# Side-chain chemistry at a minibinder's interface with a clostridial glutaredoxin domain

The site on this glutaredoxin domain-containing protein from Clostridia poses a mixed chemical problem: a binder must cover hydrophobic helical surface while accommodating the acidic and basic side chains beside it. All structures and outcomes here come from computation, and none from measurement.

Target sequence: MDLINKFLGQEINITIYTSDTCTDCQAAKRFFSERGIDVNYKNIAEEKNREELKNKHGRMAVPTIIIGDKAILGFVDNKAQIIKLLRL

Starting minibinder, 94 residues: DEALVKKARKEVAAAKKKVKNPKKYKVIVLFVAKSKSRADRLIDKNGSRIRKLLKDFGRYIQLPYTTGELDSVLEFIRKAKAKNLFVIVLIHNN

In silico complex, binder last:
């Protein structure tokens, strides 16, 4: 339903806050890229993204993964949860 | 796993022969196994090589499903009646 339906309708709205030196962020990028799942990446090297992460999501850590209204801190440890949320 | 990539290569080649411009087409690749985690691992192991085959198309997605889910996901895709769509099913026989 969910990823197929969104793929056919051309939108999958996932946001991930990242940094360049974050290995868990790179694992997330590989996972989504390999599957063809579009992600809006927001690098916290840019102050606006760092402020957005803090102010909007109450977080300072990366990766923070936004799927719908859910915010998930960390990729590798939460991979099973992320798979379930995406109905993979 | 070489069998899955070989089948994907054959299916992609067949799809390209049917169309003038693969860039106008979407591809859904379904990886099917006894469990969702096994199907997801098939993407982890084989997805990069198969992704390279899919780059000539406009968009693609690679998704894990169980053998029990296959009929309902294929019916869902059929009912959507999407234009310019190829569906490739890669089943792990274990």
């Amino acid at each position: 339903m969910d990823l197929i339906n969104k793929f056919l309708g051309q939108e999958i709205n996932i946001t991930i806050y990242t940094s360049d030196t974050c290995t868990d962020c790179q694992a997330a990028k590989r996972f989504f890229s390999e599957r063809g799942i579009d992600v809006n990446y927001k690098n916290i090297a840019e102050e606006k993204n760092r402020e957005e992460l803090k102010n909007k999501h109450g977080r300072m850590a990366v990766p923070t993964i936004i799927i719908g209204d859910k915010a998930i801190l960390g990729f590798v440890d939460n991979k099973a949860q992320i798979i379930k949320l995406l109905r993979l | 796993d070489e069998a899955l990539v070989k089948k994907a290569r054959k299916e992609v080649a067949a799809a390209k022969k049917k169309v003038k411009n693969p860039k106008k087409y979407k591809v859904i690749v379904l990886f099917v196994a006894k469990s969702k985690s096994r199907a997801d691992r098939l993407i982890d192991k084989n997805g990069s090589r198969i992704r390279k085959l899919l780059k000539d198309f406009g968009r693609y997605i690679q998704l894990p499903y169980t053998t029990g889910e296959l009929d309902s996901v294929l019916e869902f895709i059929r009912k959507a009646k999407a234009k310019n769509l190829f569906v490739i099913v890669l089943i792990h026989n274990n």

Initially, the binder's strand 2 runs along target residues 33 to 38, its helix 2 faces target Glu34, Arg35 and Lys79, and its helix 3 covers target Ile4 and Asn5. Mutations always refer to the binder, and each variant is made from, and compared with, the best design so far.

## Variant 1

With p.Arg59Gln and p.Ala80Ile installed, the binder is predicted to be inferior. No reliable binding arrangement emerges. Glutamine cannot reproduce the arginine's salt bridge to target Asp38, a plausible cause, although added bulk near target Leu8 may also matter.

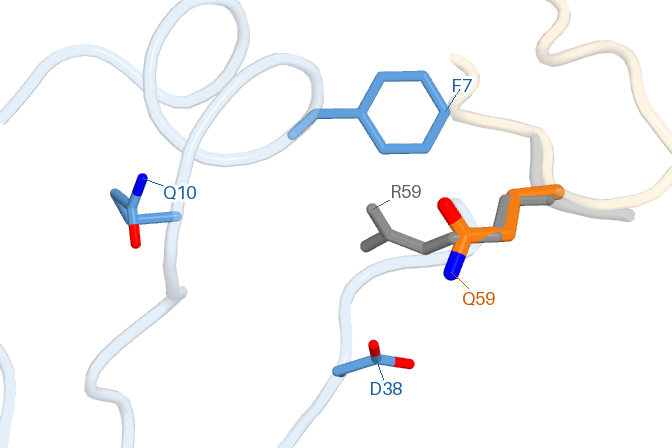
The p.Arg59Gln site, with the old side chain gray, the new one orange, and target Phe7, Gln10 and Asp38 blue. Here and below, any dashes link polar atoms that lie close in one sampled model; a bond that most other predictions lack is treated as absent in the text.

## Variant 2

For p.Ser48Val, the prediction is looser binding. The serine's backbone hydrogen-bonds to target Glu34, whereas the variant cannot be placed with confidence. A branched, nonpolar side chain may fit this polar helical position poorly.

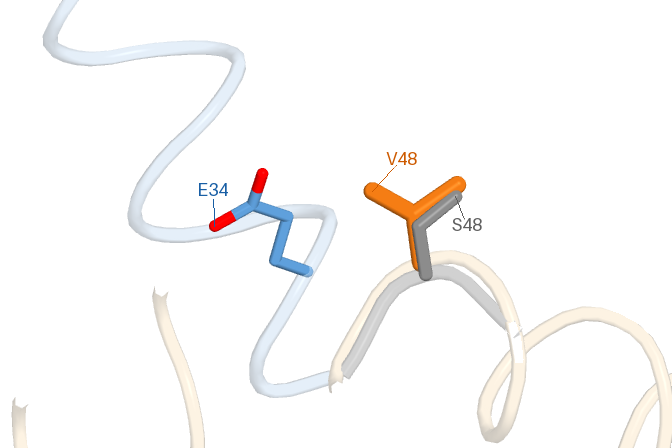
The p.Ser48Val site beside target Glu34.

## Variant 3

Under p.Gln62Ile, predicted binding is essentially unaffected. Isoleucine keeps the backbone pairing with target Arg35 and rests against that residue, perhaps offsetting the lost hydrogen bond to the target's Glu34 backbone. The starting design is retained.

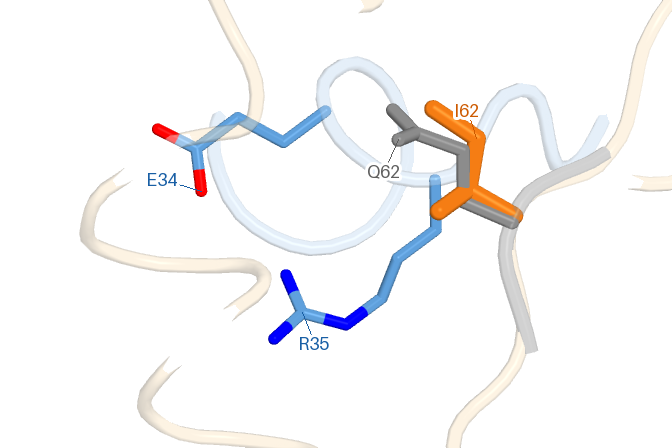
The p.Gln62Ile site with target Glu34 and Arg35.

## Variant 4

With p.Arg51Lys and p.Tyr60Phe installed, the binder is expected to be superior, and both are carried forward. Phenylalanine still covers target Gly36 but gives up tyrosine's hydrogen bond to the backbone of target Ser33. Lysine now hydrogen-bonds to that serine, which arginine only grazed. The two contributions cannot be separated.

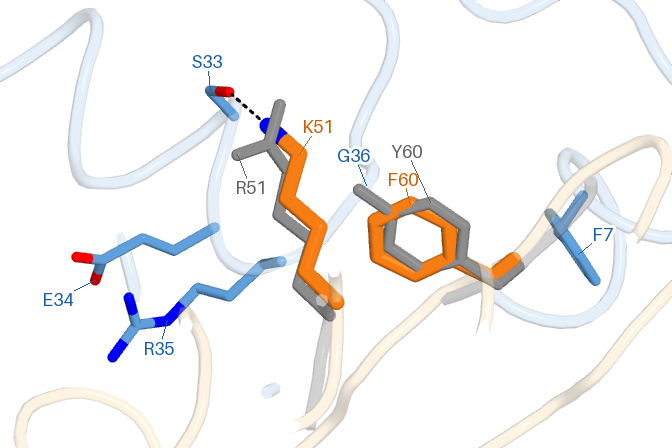
The p.Tyr60Phe and p.Arg51Lys sites along target Ser33 to Gly36.

## Variant 5

For p.Phe76His, modelled binding is about as tight as before, and the mutation is set aside. Histidine stays against target Ile4 and hydrogen-bonds to target Asp2 and Asn5. These bonds may simply balance the loss of phenylalanine's packing on the asparagine.

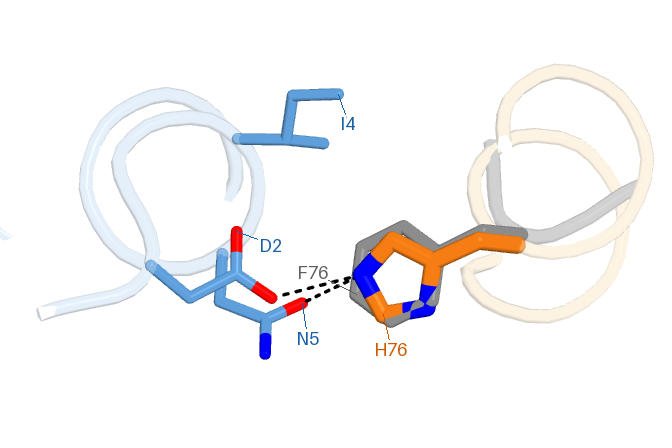
The p.Phe76His site with target Asp2, Ile4 and Asn5.

## Variant 6

Under p.Ser48His, p.Phe60Leu, p.Pro64Ile and p.Phe76Tyr, predicted binding is far worse. The replaced residues contact target Glu34, Gly36, Leu88, Ile4 and Asn5, so much of the interface changes at once. Without a dependable model of the complex, no single mutation can be blamed.

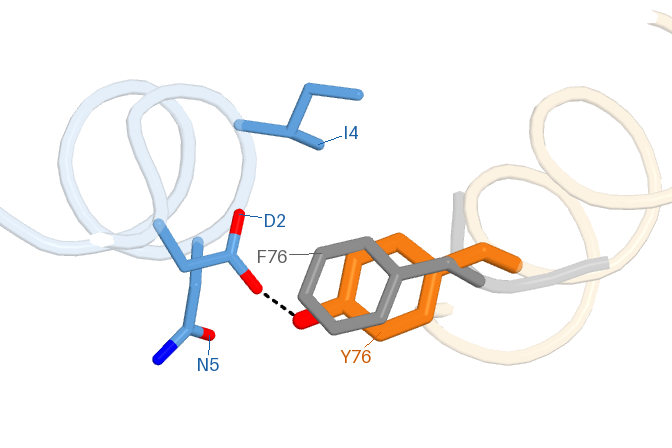
The p.Phe76Tyr site with target Asp2, Ile4 and Asn5.

## Variant 7

With p.Gln62Leu and p.Phe76His installed, the binder is predicted to be inferior. Histidine repeats the contacts it makes alone, where it is neutral, which implicates leucine or the combination. Leucine loses the hydrogen bond to target Glu34, but so does the tolerated isoleucine, so side-chain shape may be the difference.

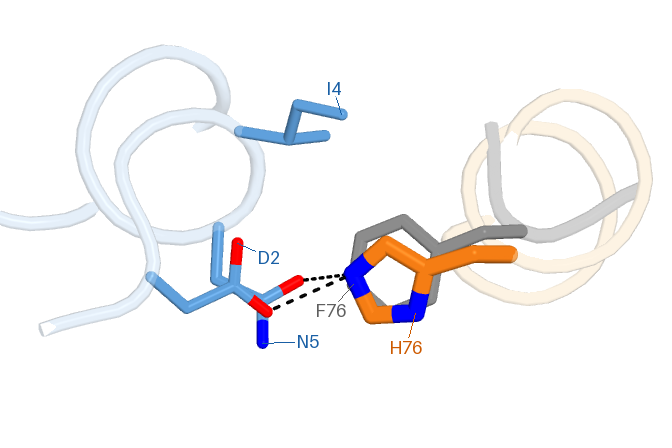
The p.Phe76His site facing target Asp2, Ile4 and Asn5.

## Variant 8

For p.Lys36Glu, p.Asp40Glu, p.Ile43Tyr and p.Phe76Lys, the prediction is much looser binding. The complex is too uncertain to interpret. Binder Asp40 normally forms salt bridges with target Arg35 and Lys79, while binder Ile43 leans on the same arginine; larger replacements may upset this arrangement, though the other mutations could contribute.

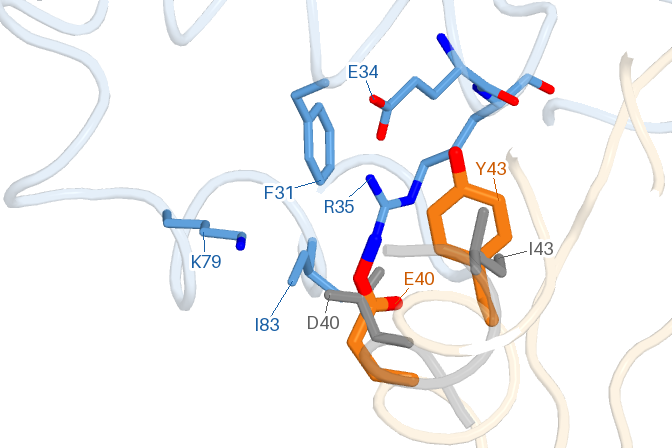
The p.Asp40Glu and p.Ile43Tyr sites near target Arg35, Lys79 and Ile83.

## Variant 9

Under p.Gln62Glu, computed binding is far worse. No credible placement is found. Glutamate is nearly glutamine's shape but cannot donate a hydrogen bond to the backbone of target Glu34. Since isoleucine also lacks that bond, the likelier problem is a negative charge beside a backbone carbonyl and an acidic residue.

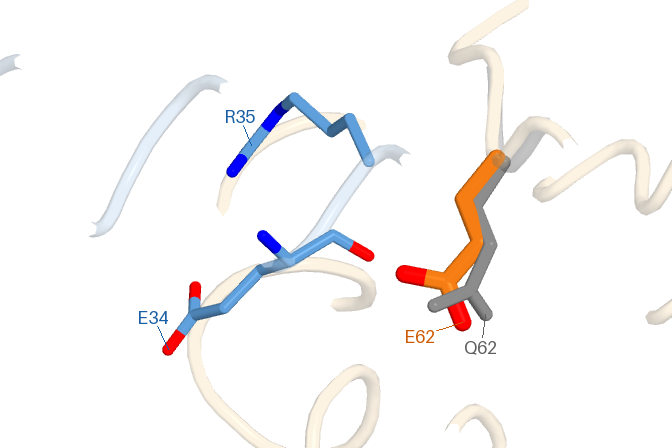
The p.Gln62Glu variant laid onto the earlier design's pose, with target Glu34 and Arg35.

## Variant 10

With p.Asp44Glu, p.Arg59Lys, p.Ile61Val and p.Phe76Leu installed, the binder is expected to be inferior. Each conservative change sheds a target contact: respectively, the Arg35 salt bridge, the Phe7 backbone hydrogen bond, and packing against Ile37 and Asn5. Gains, including the lysine's salt bridge to target Glu11, apparently fail to compensate.

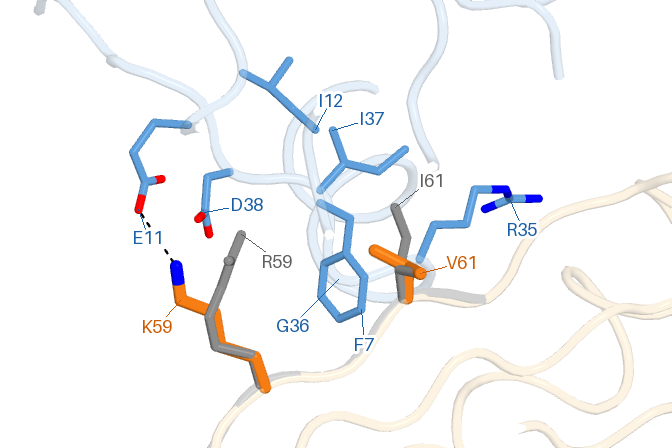
The p.Ile61Val and p.Arg59Lys sites near target Phe7, Glu11, Ile37 and Asp38.

## Variant 11

For p.Ile43Val and p.Lys51Arg, much looser binding is predicted. The binder finds no well-defined position. The shorter valine may cover target Arg35 less well, and restoring arginine may forfeit the hydrogen bond to target Ser33, but neither clearly explains so large a drop.

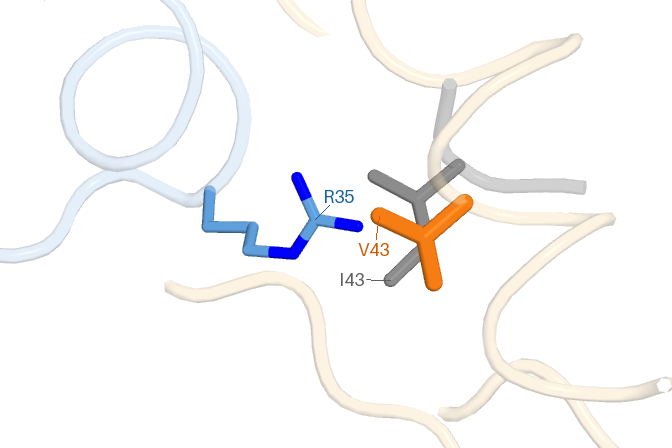
The p.Ile43Val site beside target Arg35.

## Variant 12

Under p.Lys24Asn, p.Gln62Ile, p.Phe76His and p.Ala80Lys, predicted binding is better, and all four are kept. Where alanine scarcely reached target Leu8, binder Lys80 lies against it and hydrogen-bonds to target Asn5. Binder His76 bonds to target Asp2, binder Ile62 preserves the backbone pairing, and position 24 makes no consistent contact. The lysine is a plausible contributor, but no variant isolates it.

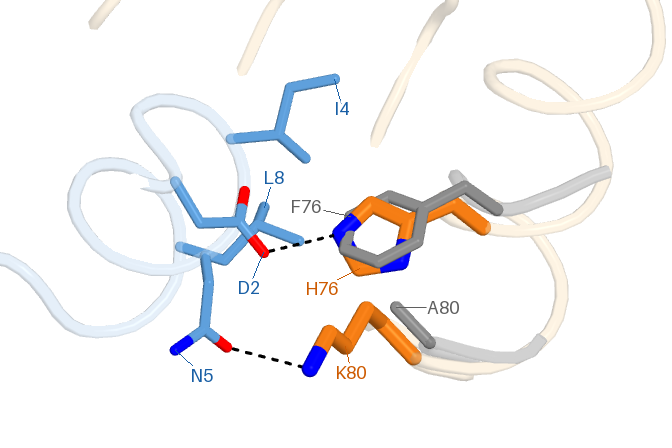
The p.Phe76His and p.Ala80Lys sites with target Asp2, Ile4, Asn5 and Leu8.

## Variant 13

With p.Ile62Asp, p.Pro64Trp, p.Ile77Trp and p.Lys80Tyr installed, the binder is predicted to be far inferior. Its placement becomes unreliable. Aspartate may repeat glutamate's charge problem at position 62, while the large aromatic rings may crowd target Leu88, Ile4 and Asn5.

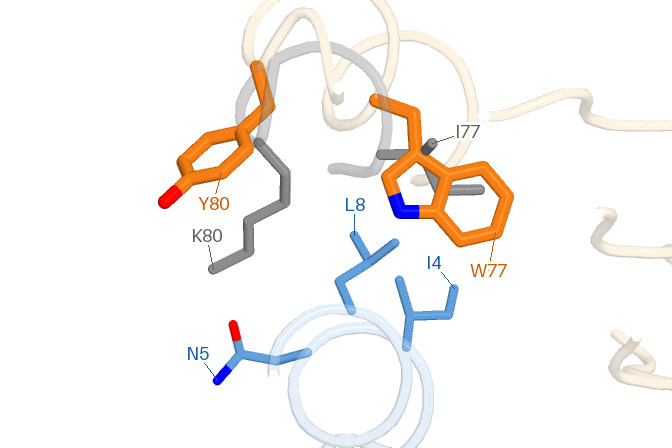
The p.Lys80Tyr and p.Ile77Trp sites laid onto the earlier design's pose, with target Ile4, Asn5 and Leu8.

## Variant 14

For p.Lys36Ile, the prediction is tighter binding, and the mutation is adopted. Lysine hydrogen-bonds to the backbone of target Arg87 and touches target Leu88; isoleucine instead packs against the arginine. Removing a positive charge beside it plausibly helps. Elsewhere, binder Lys26 regains hydrogen bonds to the backbone of target Phe7 and Leu8.

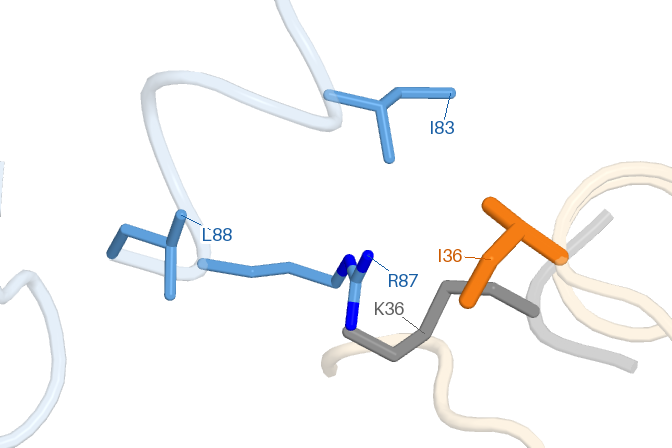
The p.Lys36Ile site with target Ile83, Arg87 and Leu88.

## Variant 15

Under p.Val27Met and p.Gly47Tyr, modelled binding is far worse. Position 27 remains marginal to the interface. Tyrosine gains a hydrogen bond to target Glu34, but binder Ser48 and Lys51 lose theirs to target Glu34 and Ser33, suggesting that the ring displaces its neighbours.

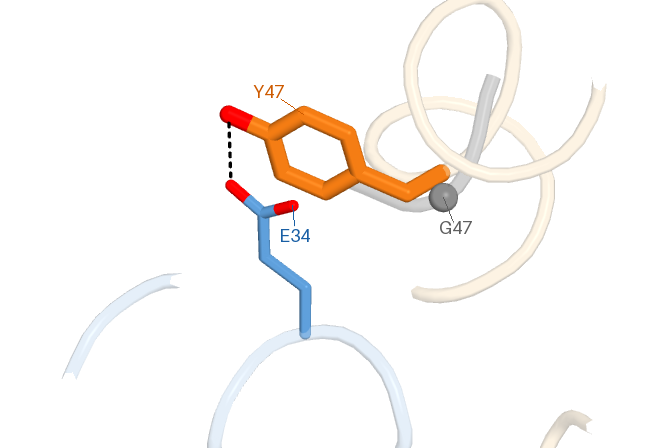
The p.Gly47Tyr site beside target Glu34.

## Variant 16

With p.Phe60Met and p.Glu69Gln installed, the binder is expected to be inferior. Methionine only brushes target Arg35 and Gly36, which the flat ring covered, and neutral glutamine gives up the salt bridge to target Arg87. Either loss could be responsible.

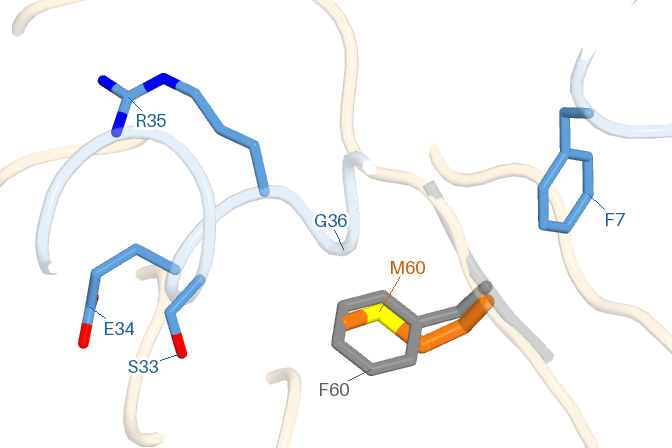
The p.Phe60Met site near target Phe7, Arg35 and Gly36.

## Variant 17

For p.Lys26Leu and p.Ala82Phe, predicted binding roughly matches the best design so far, which stands. The binder shifts, bringing leucine against target Ile4 and Phe7, and phenylalanine against target Lys6 and Phe7. This packing may make up for the lysine's lost hydrogen bonds to the target backbone.

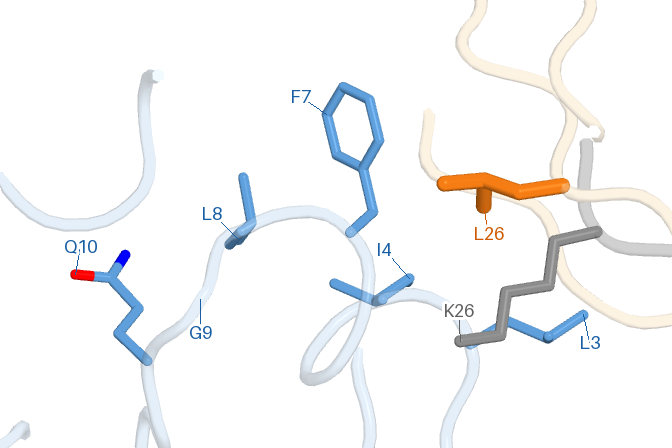
The p.Lys26Leu site near target Ile4, Phe7, Leu8 and Gln10.

## Variant 18

Under p.Phe60Tyr, p.Ile62Glu, p.Glu69Asp and p.Lys80Phe, computed binding is far worse. Binder positions 60 and 62 disengage from target Arg35, and both the salt bridge to target Arg87 and the lysine's bond to target Asn5 disappear. An acid at position 62 is again suspect, though not isolated here.

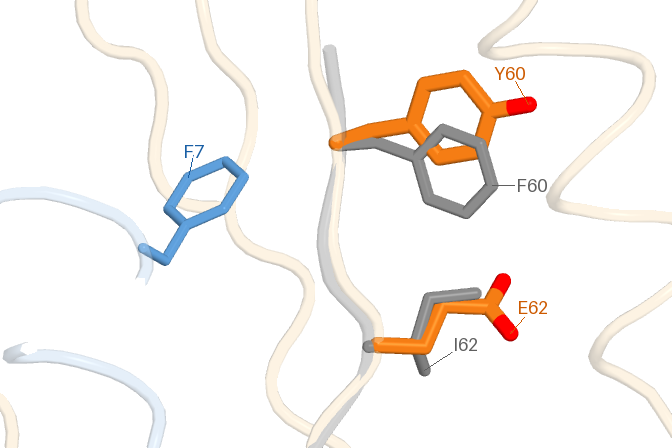
The p.Phe60Tyr and p.Ile62Glu sites with target Phe7, the old binder laid onto the new pose.

## Variant 19

With p.Arg59Gln, p.Tyr65Arg, p.Glu69Pro and p.Leu85Trp installed, the binder is predicted to be far inferior. Salt bridges to target Asp38 and Arg87 vanish, along with tyrosine's packing against target Ile4, while tryptophan still meets target Leu8. Proline may also disturb the binder's helix 3.

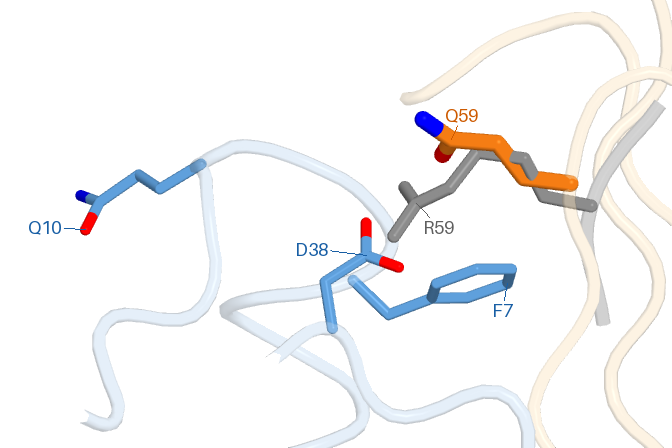
The p.Arg59Gln site with target Phe7, Gln10 and Asp38.

## The resulting design and the target's preferences

The best design overall is variant 14, which carries p.Lys24Asn, p.Lys36Ile, p.Arg51Lys, p.Tyr60Phe, p.Gln62Ile, p.Phe76His and p.Ala80Lys. Its interface is confidently modelled, and its predicted binding is far better than the starting design's.

Final sequence: DEALVKKARKEVAAAKKKVKNPKNYKVIVLFVAKSISRADRLIDKNGSRIKKLLKDFGRFIILPYTTGELDSVLEHIRKKKAKNLFVIVLIHNN

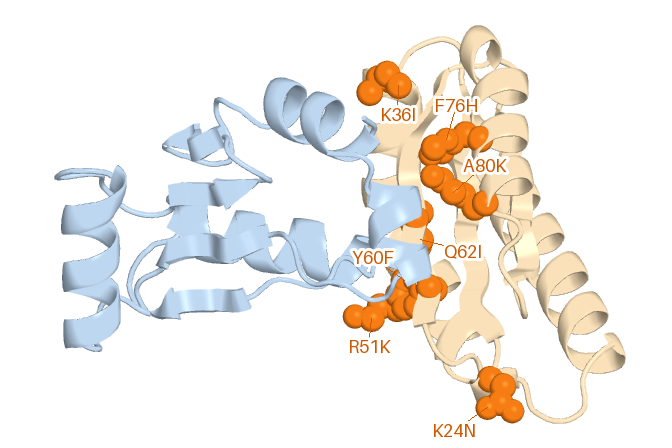
The final complex, with the target pale blue, the binder pale orange and side chains that differ from the start as orange spheres.

The predictions favor a binder that surrounds target Arg35, using backbone pairing from position 62, packing from Ile43 and Phe60, and salt bridges from Asp40 and Asp44, which also reach target Lys79. Binder Ile28, Ile61, Leu63, Tyr65, Ile77 and Leu85 supply hydrophobic cover for target Ile4, Phe7 and Leu8.

Around this core, the favored design pairs binder Arg59 with target Asp38 and binder Glu69 with target Arg87, beside which isoleucine suits position 36 better than lysine. Its hydrogen-bonding Lys51, His76 and Lys80 meet target Ser33, Asp2 and Asn5, although these appear in improvements only alongside other mutations.

The predictions disfavor an acid at binder position 62, where glutamine or isoleucine serves, and valine in place of Ser48. Less certainly, because the evidence comes from combined mutations, they disfavor bulk at binder Gly47, loss of the ring at position 60 and removal of the peripheral salt bridges.